Client: The target is an anti-sigma factor antagonist from Cyanobacteriota: MDLGVHVIEPSGILDGTQTAAFRQQVDVALEKDAKVLLIDLKDITFVDSSGLGVLVACLKNARTAGCKMYVCSINDQIRMLFELTSMDRVFEIFEDRAAFEAAVLK

The starting antibody Fv, numbered sequentially along its heavy (HC) and light (LC) chains, is: VH: EVQLVQSGAEVKKPGSSVKVSCKASGGSFKFAYYSWVRQAPGQGLEWMGGIHPIFDITNYAQKFQGRVTITADESTSTAYMELSSLRSEDTAVYYCARYYNGPEPEVSWGQGTLVTVSS VL: NFMLTQPHSVSESPGKTVTISCTRSSGSDFRLFVYWYQQRPGSAPTTVIYRSDDQQSGVPDRFSGSIDSSSNSASLTISGLKTEDEADYYCQSSKYPGGYEVFGGGTKLTVL

Modelled complex:
Amino acid sequence: MDLGVHVIEPSGILDGTQTAAFRQQVDVALEKDAKVLLIDLKDITFVDSSGLGVLVACLKNARTAGCKMYVCSINDQIRMLFELTSMDRVFEIFEDRAAFEAAVLK
Amino acid sequence: EVQLVQSGAEVKKPGSSVKVSCKASGGSFKFAYYSWVRQAPGQGLEWMGGIHPIFDITNYAQKFQGRVTITADESTSTAYMELSSLRSEDTAVYYCARYYNGPEPEVSWGQGTLVTVSS
Amino acid sequence: NFMLTQPHSVSESPGKTVTISCTRSSGSDFRLFVYWYQQRPGSAPTTVIYRSDDQQSGVPDRFSGSIDSSSNSASLTISGLKTEDEADYYCQSSKYPGGYEVFGGGTKLTVL
Repeated sequence: MDLGVHVIEPSGILDGTQTAAFRQQVDVALEKDAKVLLIDLKDITFVDSSGLGVLVACLKNARTAGCKMYVCSINDQIRMLFELTSMDRVFEIFEDRAAFEAAVLK
Repeated sequence: EVQLVQSGAEVKKPGSSVKVSCKASGGSFKFAYYSWVRQAPGQGLEWMGGIHPIFDITNYAQKFQGRVTITADESTSTAYMELSSLRSEDTAVYYCARYYNGPEPEVSWGQGTLVTVSS
Repeated sequence: NFMLTQPHSVSESPGKTVTISCTRSSGSDFRLFVYWYQQRPGSAPTTVIYRSDDQQSGVPDRFSGSIDSSSNSASLTISGLKTEDEADYYCQSSKYPGGYEVFGGGTKLTVL
């Protein structure tokens, strides 16, 4: 079992009102020396520009901490946002958690 | 159409570094993604890494981890790729490519930069 | 990680139609974004298909792209072949939207 794996499952809408809470969950995982971080967006219905900004900030913080951050379970709205901003070329994205586990955790 | 103009050919010794530039003109620099791709003689295309300039986020191919550094300078609309600890097998043509998904979406390629590594 | 597999070479006569396949080596993808590049000898690549089925500006209508999600593959179809189409053709996709980029091995098209 890989003890350095941490999964964060936010819910609702990832916007300016939720960025601090989401950021804190990521910061806690990084302070616990997570080596792999999965952001599972299956329960998120919408991401705006502030939500995208916090995802980017978390990716940078994970890289600084030596942690690989992955994303999974994006819906069509999130996919369009990533595509329009070219963030689909930056985030490592899996279809769902099972696909992540198969590819990253064997 | 955006034009990507790369720096000129270079001859380098093993163990040294090379820094190739890619200047974009005729379109948005900050909302495009820039990849670096190389092609050894007689070989196919090989992705090295890329950068999203507005967020200053890079991705690197695992093969080049630790040897490649990709940067961007928005004030000059120029992306850079630096490859260190050069070996003879790094002899290749190095290309930049610009991926843009906004109005009038496109993928554009620079003309290529030949880097020759020989003693 | 995955590979993109292309036929090593294809050939066809002027005026005919050729299809070049690009098959992903592993698992279903949430969505397969595929770009197609043409490279003539001694030249830089140029883009013929943007994001699976959109032509880049200035590309002749006879170049078309398609996706077959059931077979995890993409195709470049060139109709009305001309001798000037003789080139190497590369497909390229990102690992699941995002992450690192993967190129196919290239297909040499010969127009007889």

Consultant: The structures and binding outcomes are all computational predictions, not experimental measurements.

Client: What happens in the first round, with HC p.Phe55Trp and LC p.Gly98Tyr?

Consultant: HC Phe55 rests against target Val56 and Met87, while LC Gly98 grazes target residues 89–92. The pair ranks about the same, so the baseline stays. Tryptophan also reaches target Leu52 and Gly53, and tyrosine only brushes Glu92; the extra bulk seems merely tolerated.

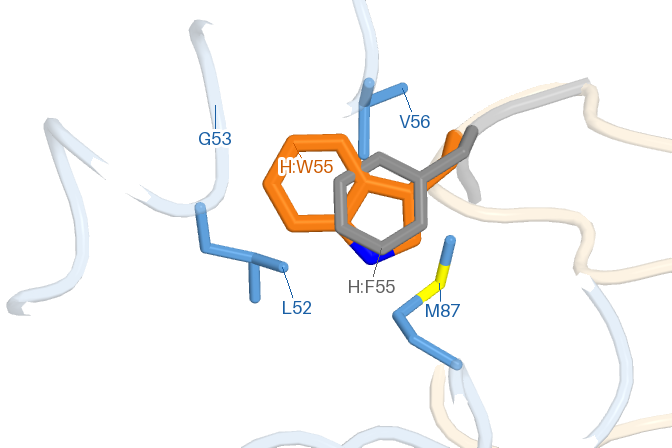
HC p.Phe55Trp, old side chain gray and new orange, with target Leu52, Gly53, Val56 and Met87 in blue. Here and below, any dashes link polar atoms that lie close in one sampled model; the text goes by what most predictions agree on, which may be fewer bonds.

Client: And LC p.Tyr96His?

Consultant: The tyrosine lies along target Ile93, Phe94 and Glu95, hydrogen-bonding to the Glu95 backbone. Predicted binding hardly changes, and tyrosine stays. Histidine retains only Ile93, suggesting the other contacts contribute little.

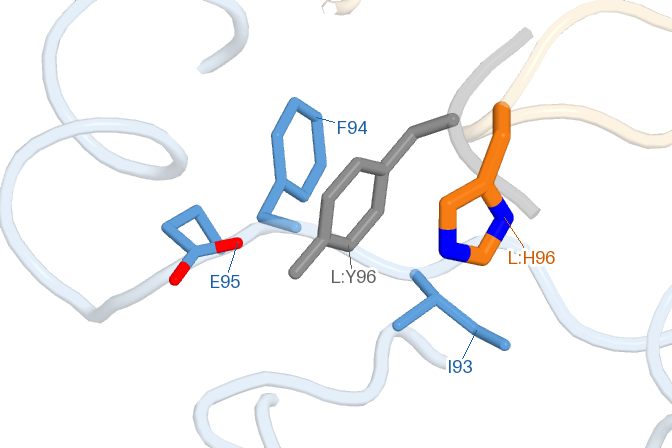
LC p.Tyr96His beside target Ile93, Phe94 and Glu95.

Client: What about HC p.His52Leu?

Consultant: The histidine touches target Ser86, Met87 and Val90 and hydrogen-bonds to the Thr85 backbone. This substitution ranks far better and becomes the baseline. Leucine gives up the bond but keeps the other contacts, probably suiting the greasy methionine and valine better than a polar ring does.

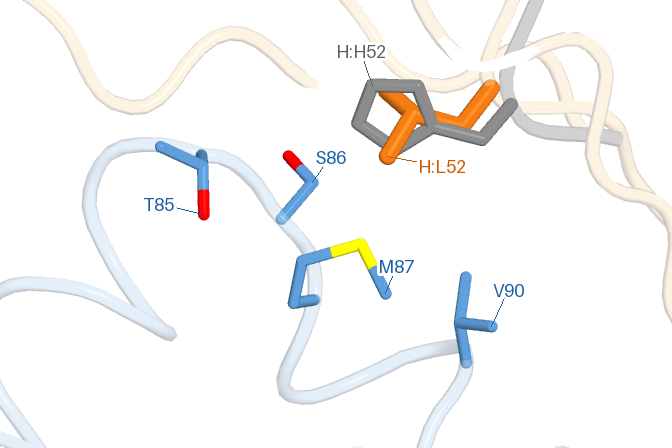
HC p.His52Leu with target Thr85, Ser86, Met87 and Val90.

Client: How does LC p.Glu101Asp fare?

Consultant: The glutamate forms a salt bridge with target Arg89. The ranking is essentially level, leaving the baseline alone. Aspartate makes the same bridge, so either length apparently serves.

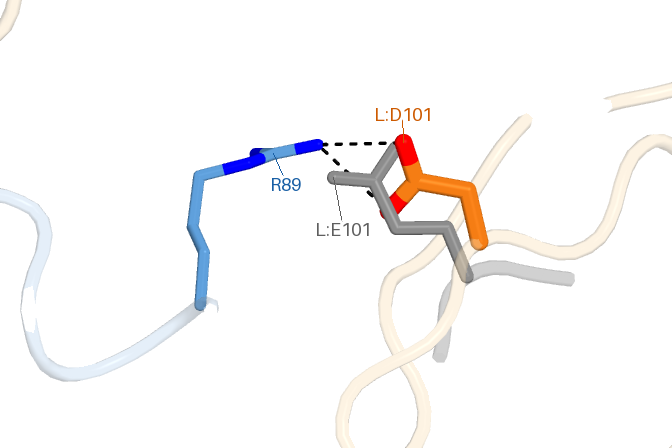
LC p.Glu101Asp with target Arg89.

Client: And HC p.Phe55Tyr?

Consultant: The phenylalanine now meets target Leu52, Val56 and Met87, its backbone bonding to Lys60. By the model, the variant is about as likely to bind, and it is not adopted. Tyrosine preserves those contacts, its hydroxyl seemingly adding nothing.

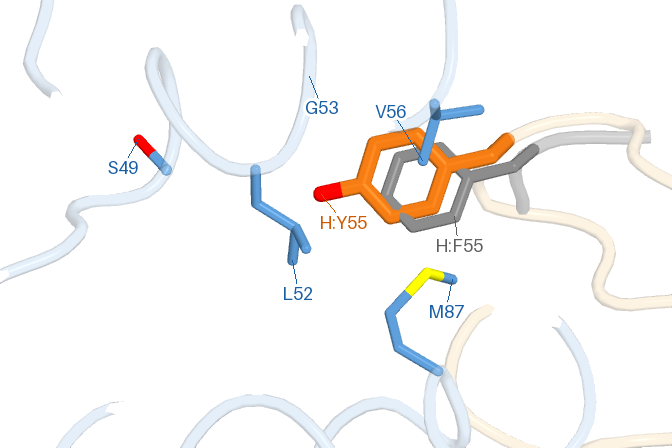
HC p.Phe55Tyr near target Leu52, Val56 and Met87.

Client: What does HC p.Tyr33Asn do?

Consultant: The tyrosine leans against target Arg89. Replacing it is predicted to diminish binding sharply. No reliable bound structure emerges, but asparagine plausibly lacks the broad face that supports the arginine.

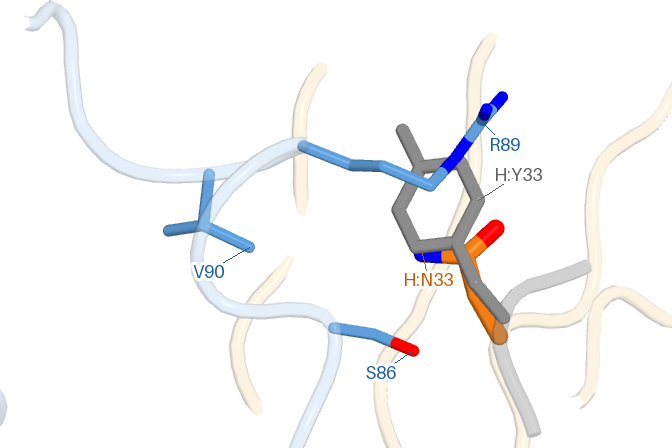
HC p.Tyr33Asn with target Ser86, Arg89 and Val90.

Client: And HC p.Phe55Asn?

Consultant: The ring covers target Leu52, Val56 and Met87. This round ranks far lower. The binder's placement is uncertain, though with both tryptophan and tyrosine tolerated, this nonpolar patch probably needs a large hydrophobic partner.

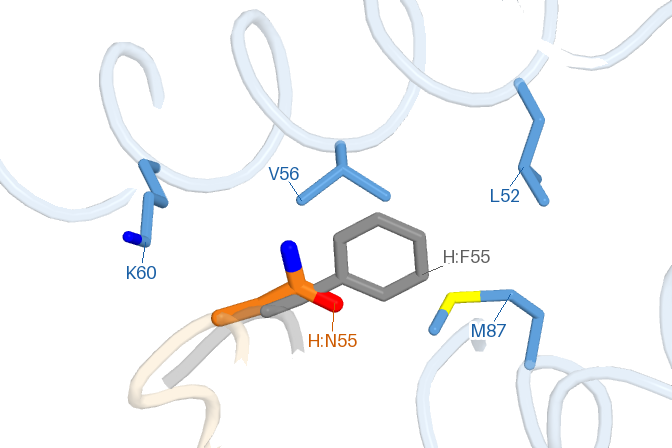
HC p.Phe55Asn with target Leu52, Val56, Lys60 and Met87.

Client: What about HC p.Tyr33Leu with LC p.Arg51Gln?

Consultant: HC Tyr33 contacts target Arg89, and LC Arg51 bridges to target Glu83 and Asp88. The design is much less likely to bind, by the model. Its contacts cannot be assigned; losing the ring, the charge or both could be responsible.

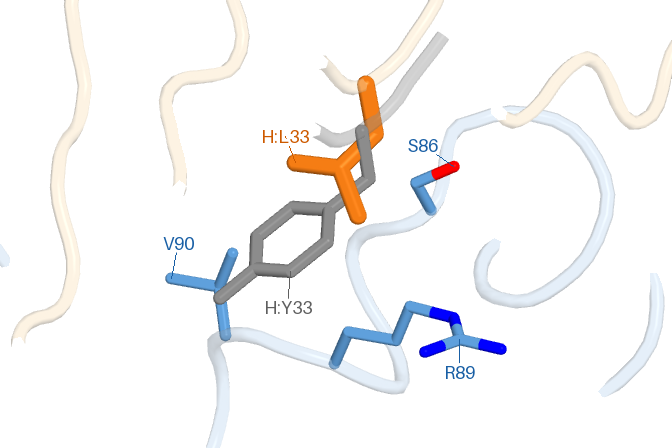
HC p.Tyr33Leu near target Ser86, Arg89 and Val90.

Client: And LC p.Phe33Arg with LC p.Glu101Gln?

Consultant: LC Phe33 touches target Glu83, while LC Glu101 pairs with target Arg89. Together the substitutions rank far worse, yielding no trustworthy complex. Neutralizing the salt bridge is a plausible cause, inseparable here from exchanging a ring for arginine.

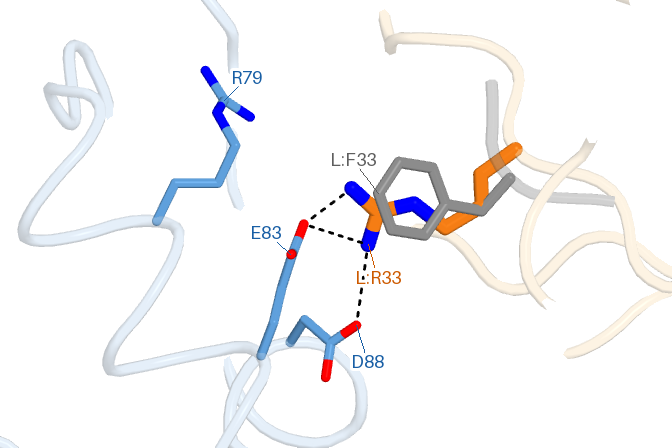
LC p.Phe33Arg with target Arg79, Glu83 and Asp88.

Client: What comes of LC p.Ser94Leu?

Consultant: The serine scarcely reaches target Arg89. Leucine is predicted to boost binding and joins the baseline. It sits against that arginine, perhaps filling spare room, and LC Tyr96 gains a hydrogen bond to target Asp88. These gains apparently outweigh bonds lost from HC Asn59 to target Arg63 and from LC Tyr35 to target Arg89.

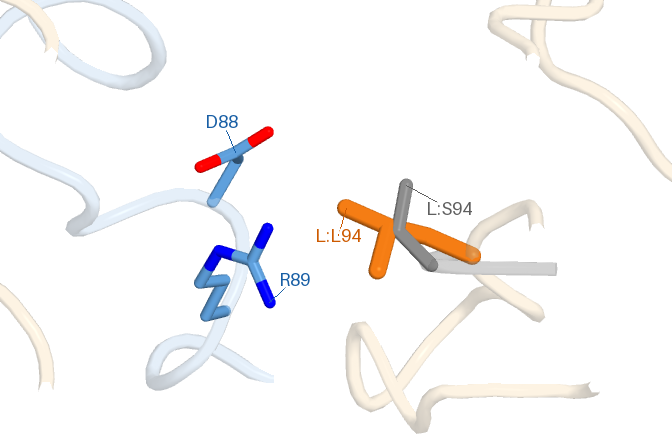
LC p.Ser94Leu beside target Asp88 and Arg89.

Client: How about HC p.Ile57Pro with LC p.Gly98Ser?

Consultant: The isoleucine contacts target Leu59, Lys60, Arg63 and Val90; the glycine skims target residues 88–92. The pair ranks much lower. Proline touches only target Val56 and Val90, and serine remains peripheral. Proline may distort its loop, although neither substitution is isolated.

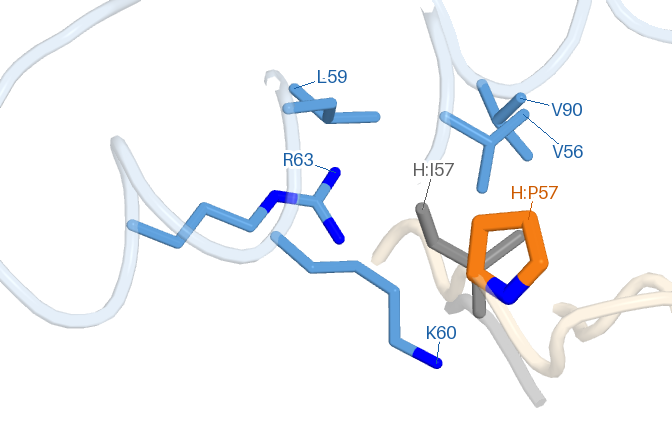
HC p.Ile57Pro with target Val56, Leu59, Lys60, Arg63 and Val90.

Client: And LC p.Arg31Ser?

Consultant: The arginine bridges to target Glu83, close to the similarly charged target Arg79. Serine ranks worse. It makes no lasting contact, and LC Phe30 loses target Arg79. The bridge seems worth the nearby repulsion.

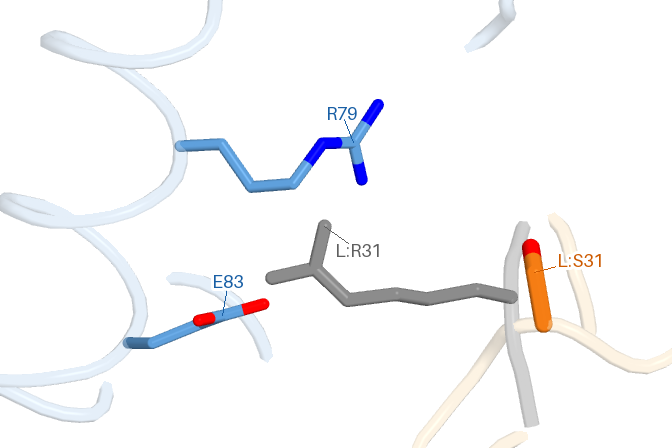
LC p.Arg31Ser with target Arg79 and Glu83.

Client: What about LC p.Tyr96His with LC p.Gly99Tyr?

Consultant: LC Tyr96 hydrogen-bonds to target Asp88, and LC Gly99 brushes target Asp88 and Arg89. The combination is predicted to diminish binding greatly. Histidine bonds to the Asp88 backbone and the new tyrosine to Arg89, but HC Ile57 and HC Asn101 lose contacts. Histidine alone is neutral on an earlier baseline, so crowding at LC 99 is the likelier cause.

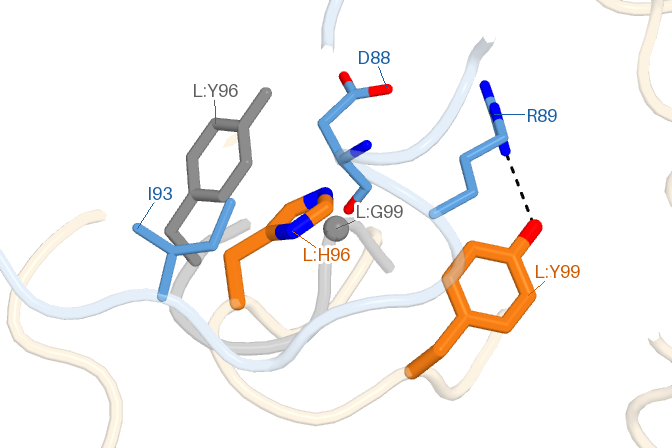
LC p.Tyr96His and p.Gly99Tyr with target Asp88, Arg89 and Ile93.

Client: And HC p.Tyr33Arg with HC p.Phe55Tyr?

Consultant: HC Tyr33 meets target Ser86 and Arg89; HC Phe55 meets target Val56 and Met87. This design ranks far worse and cannot be placed reliably. Given the earlier neutral result for HC Tyr55, suspicion falls on the new arginine, which may repel target Arg89.

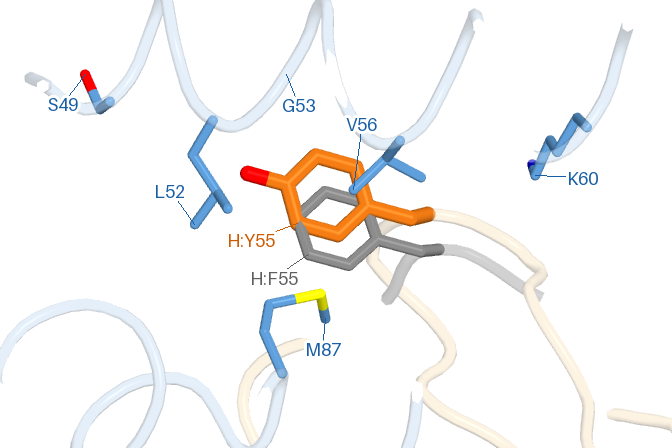
HC p.Phe55Tyr with target Leu52, Val56, Lys60 and Met87.

Client: What does LC p.Gly98Leu do?

Consultant: The glycine only skirts target residues 88–92. The ranking barely moves, so glycine stays. Leucine reaches target Glu92, whose charged side chain presumably offers it little.

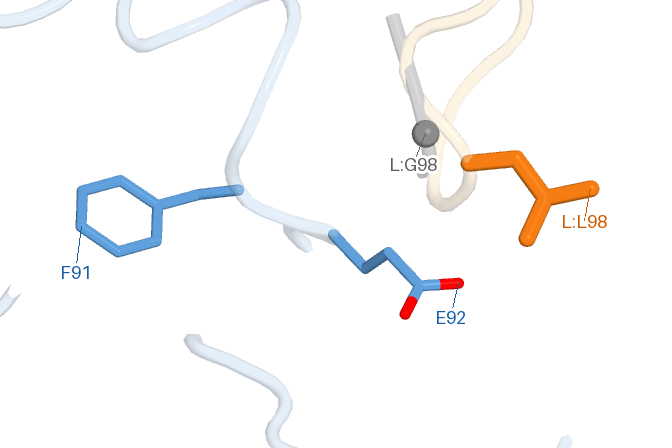
LC p.Gly98Leu beside target Phe91 and Glu92.

Client: And LC p.Tyr96Arg?

Consultant: The tyrosine touches and hydrogen-bonds to target Asp88. With arginine the design is more likely to bind, by the model, and becomes the baseline. Arginine bonds to the Asp88 backbone and forms a salt bridge with its side chain, so complementary charge probably explains the gain.

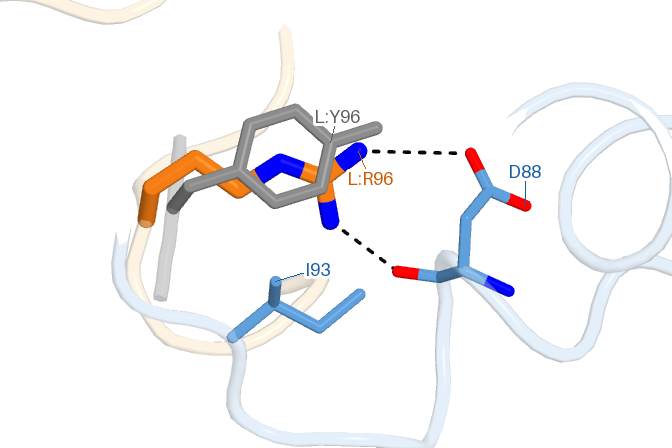
LC p.Tyr96Arg with target Asp88 and Ile93.

Client: How does LC p.Gly99Ala fare?

Consultant: The glycine lightly contacts target Asp88, Arg89 and Phe91. Alanine ranks lower. It presses on target Arg89, and although contacts form elsewhere, HC Asn101 loses its bond to target Ser86, as in the round with tyrosine here. The contacts leave the cause unclear; the loop may need glycine's smallness or flexibility.

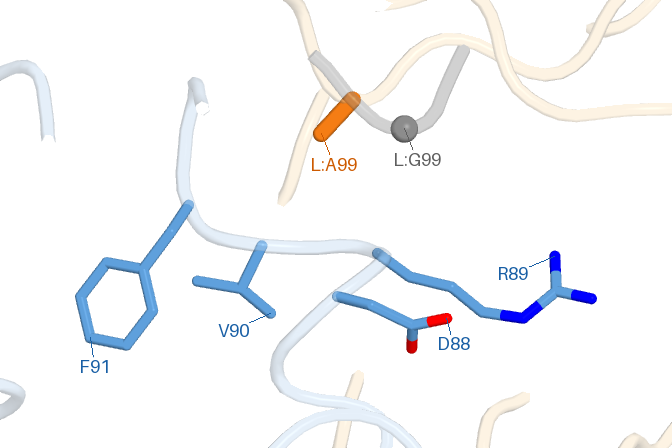
LC p.Gly99Ala with target Asp88, Arg89, Val90 and Phe91.

Client: And HC p.Tyr33Phe with HC p.Ile57Val?

Consultant: The tyrosine contacts target Ser86 and Arg89, the isoleucine target Leu59, Lys60, Arg63 and Val90. The pair ranks higher and is carried forward. Phenylalanine keeps tyrosine's partners, suggesting the hydroxyl is dispensable, while valine trades Leu59 and Arg63 for target Met87. Neither can be credited alone.

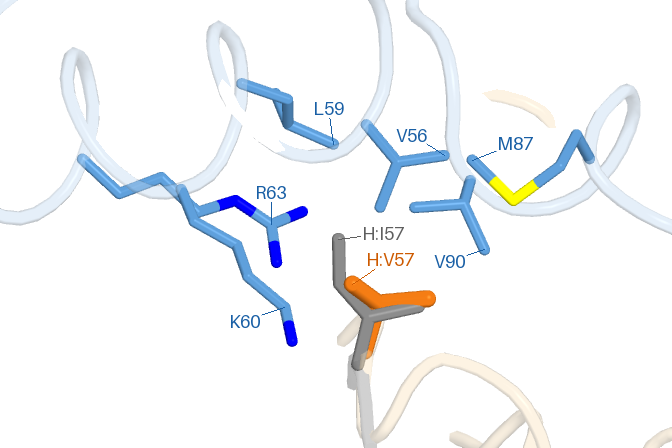
HC p.Ile57Val with target Leu59, Lys60, Arg63, Met87 and Val90.

Client: Which design is best overall?

Consultant: The one combining HC p.Tyr33Phe, p.His52Leu and p.Ile57Val with LC p.Ser94Leu and p.Tyr96Arg. It ranks far better than the start, with a confidently predicted interface: VH: EVQLVQSGAEVKKPGSSVKVSCKASGGSFKFAFYSWVRQAPGQGLEWMGGILPIFDVTNYAQKFQGRVTITADESTSTAYMELSSLRSEDTAVYYCARYYNGPEPEVSWGQGTLVTVSS VL: NFMLTQPHSVSESPGKTVTISCTRSSGSDFRLFVYWYQQRPGSAPTTVIYRSDDQQSGVPDRFSGSIDSSSNSASLTISGLKTEDEADYYCQSLKRPGGYEVFGGGTKLTVL

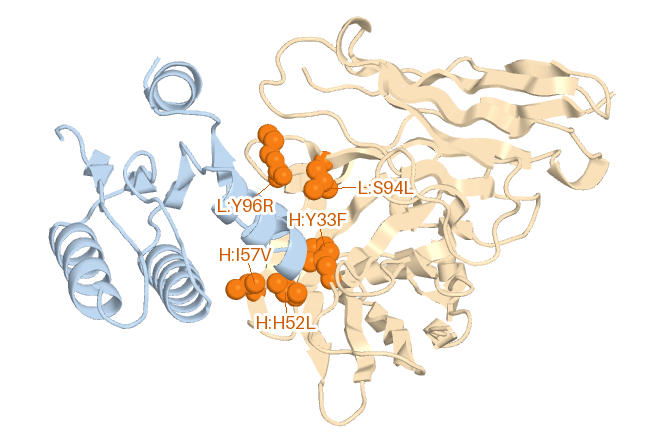
The final complex, target pale blue and binder pale orange, with substituted side chains as orange spheres.

Client: What does this target want from a binder?

Consultant: The predictions favor hydrophobic cover over target Leu52, Val56, Met87 and Val90: leucine at HC 52, an aromatic ring at HC 55, and valine or isoleucine at HC 57. Around target Arg89, they favor an aromatic at HC 33, leucine at LC 94 and an acid at LC 101. Arginines suit the target's acids, with LC 31 and LC 51 facing Glu83 and LC 96 facing Asp88.

The predictions argue against asparagine at HC 33 or HC 55, serine at LC 31, and enlarging LC Gly99. Leucine or arginine at HC 33, proline at HC 57, arginine at LC 33, and neutralizing LC 51 or LC 101 also look risky, though that evidence comes only from paired substitutions.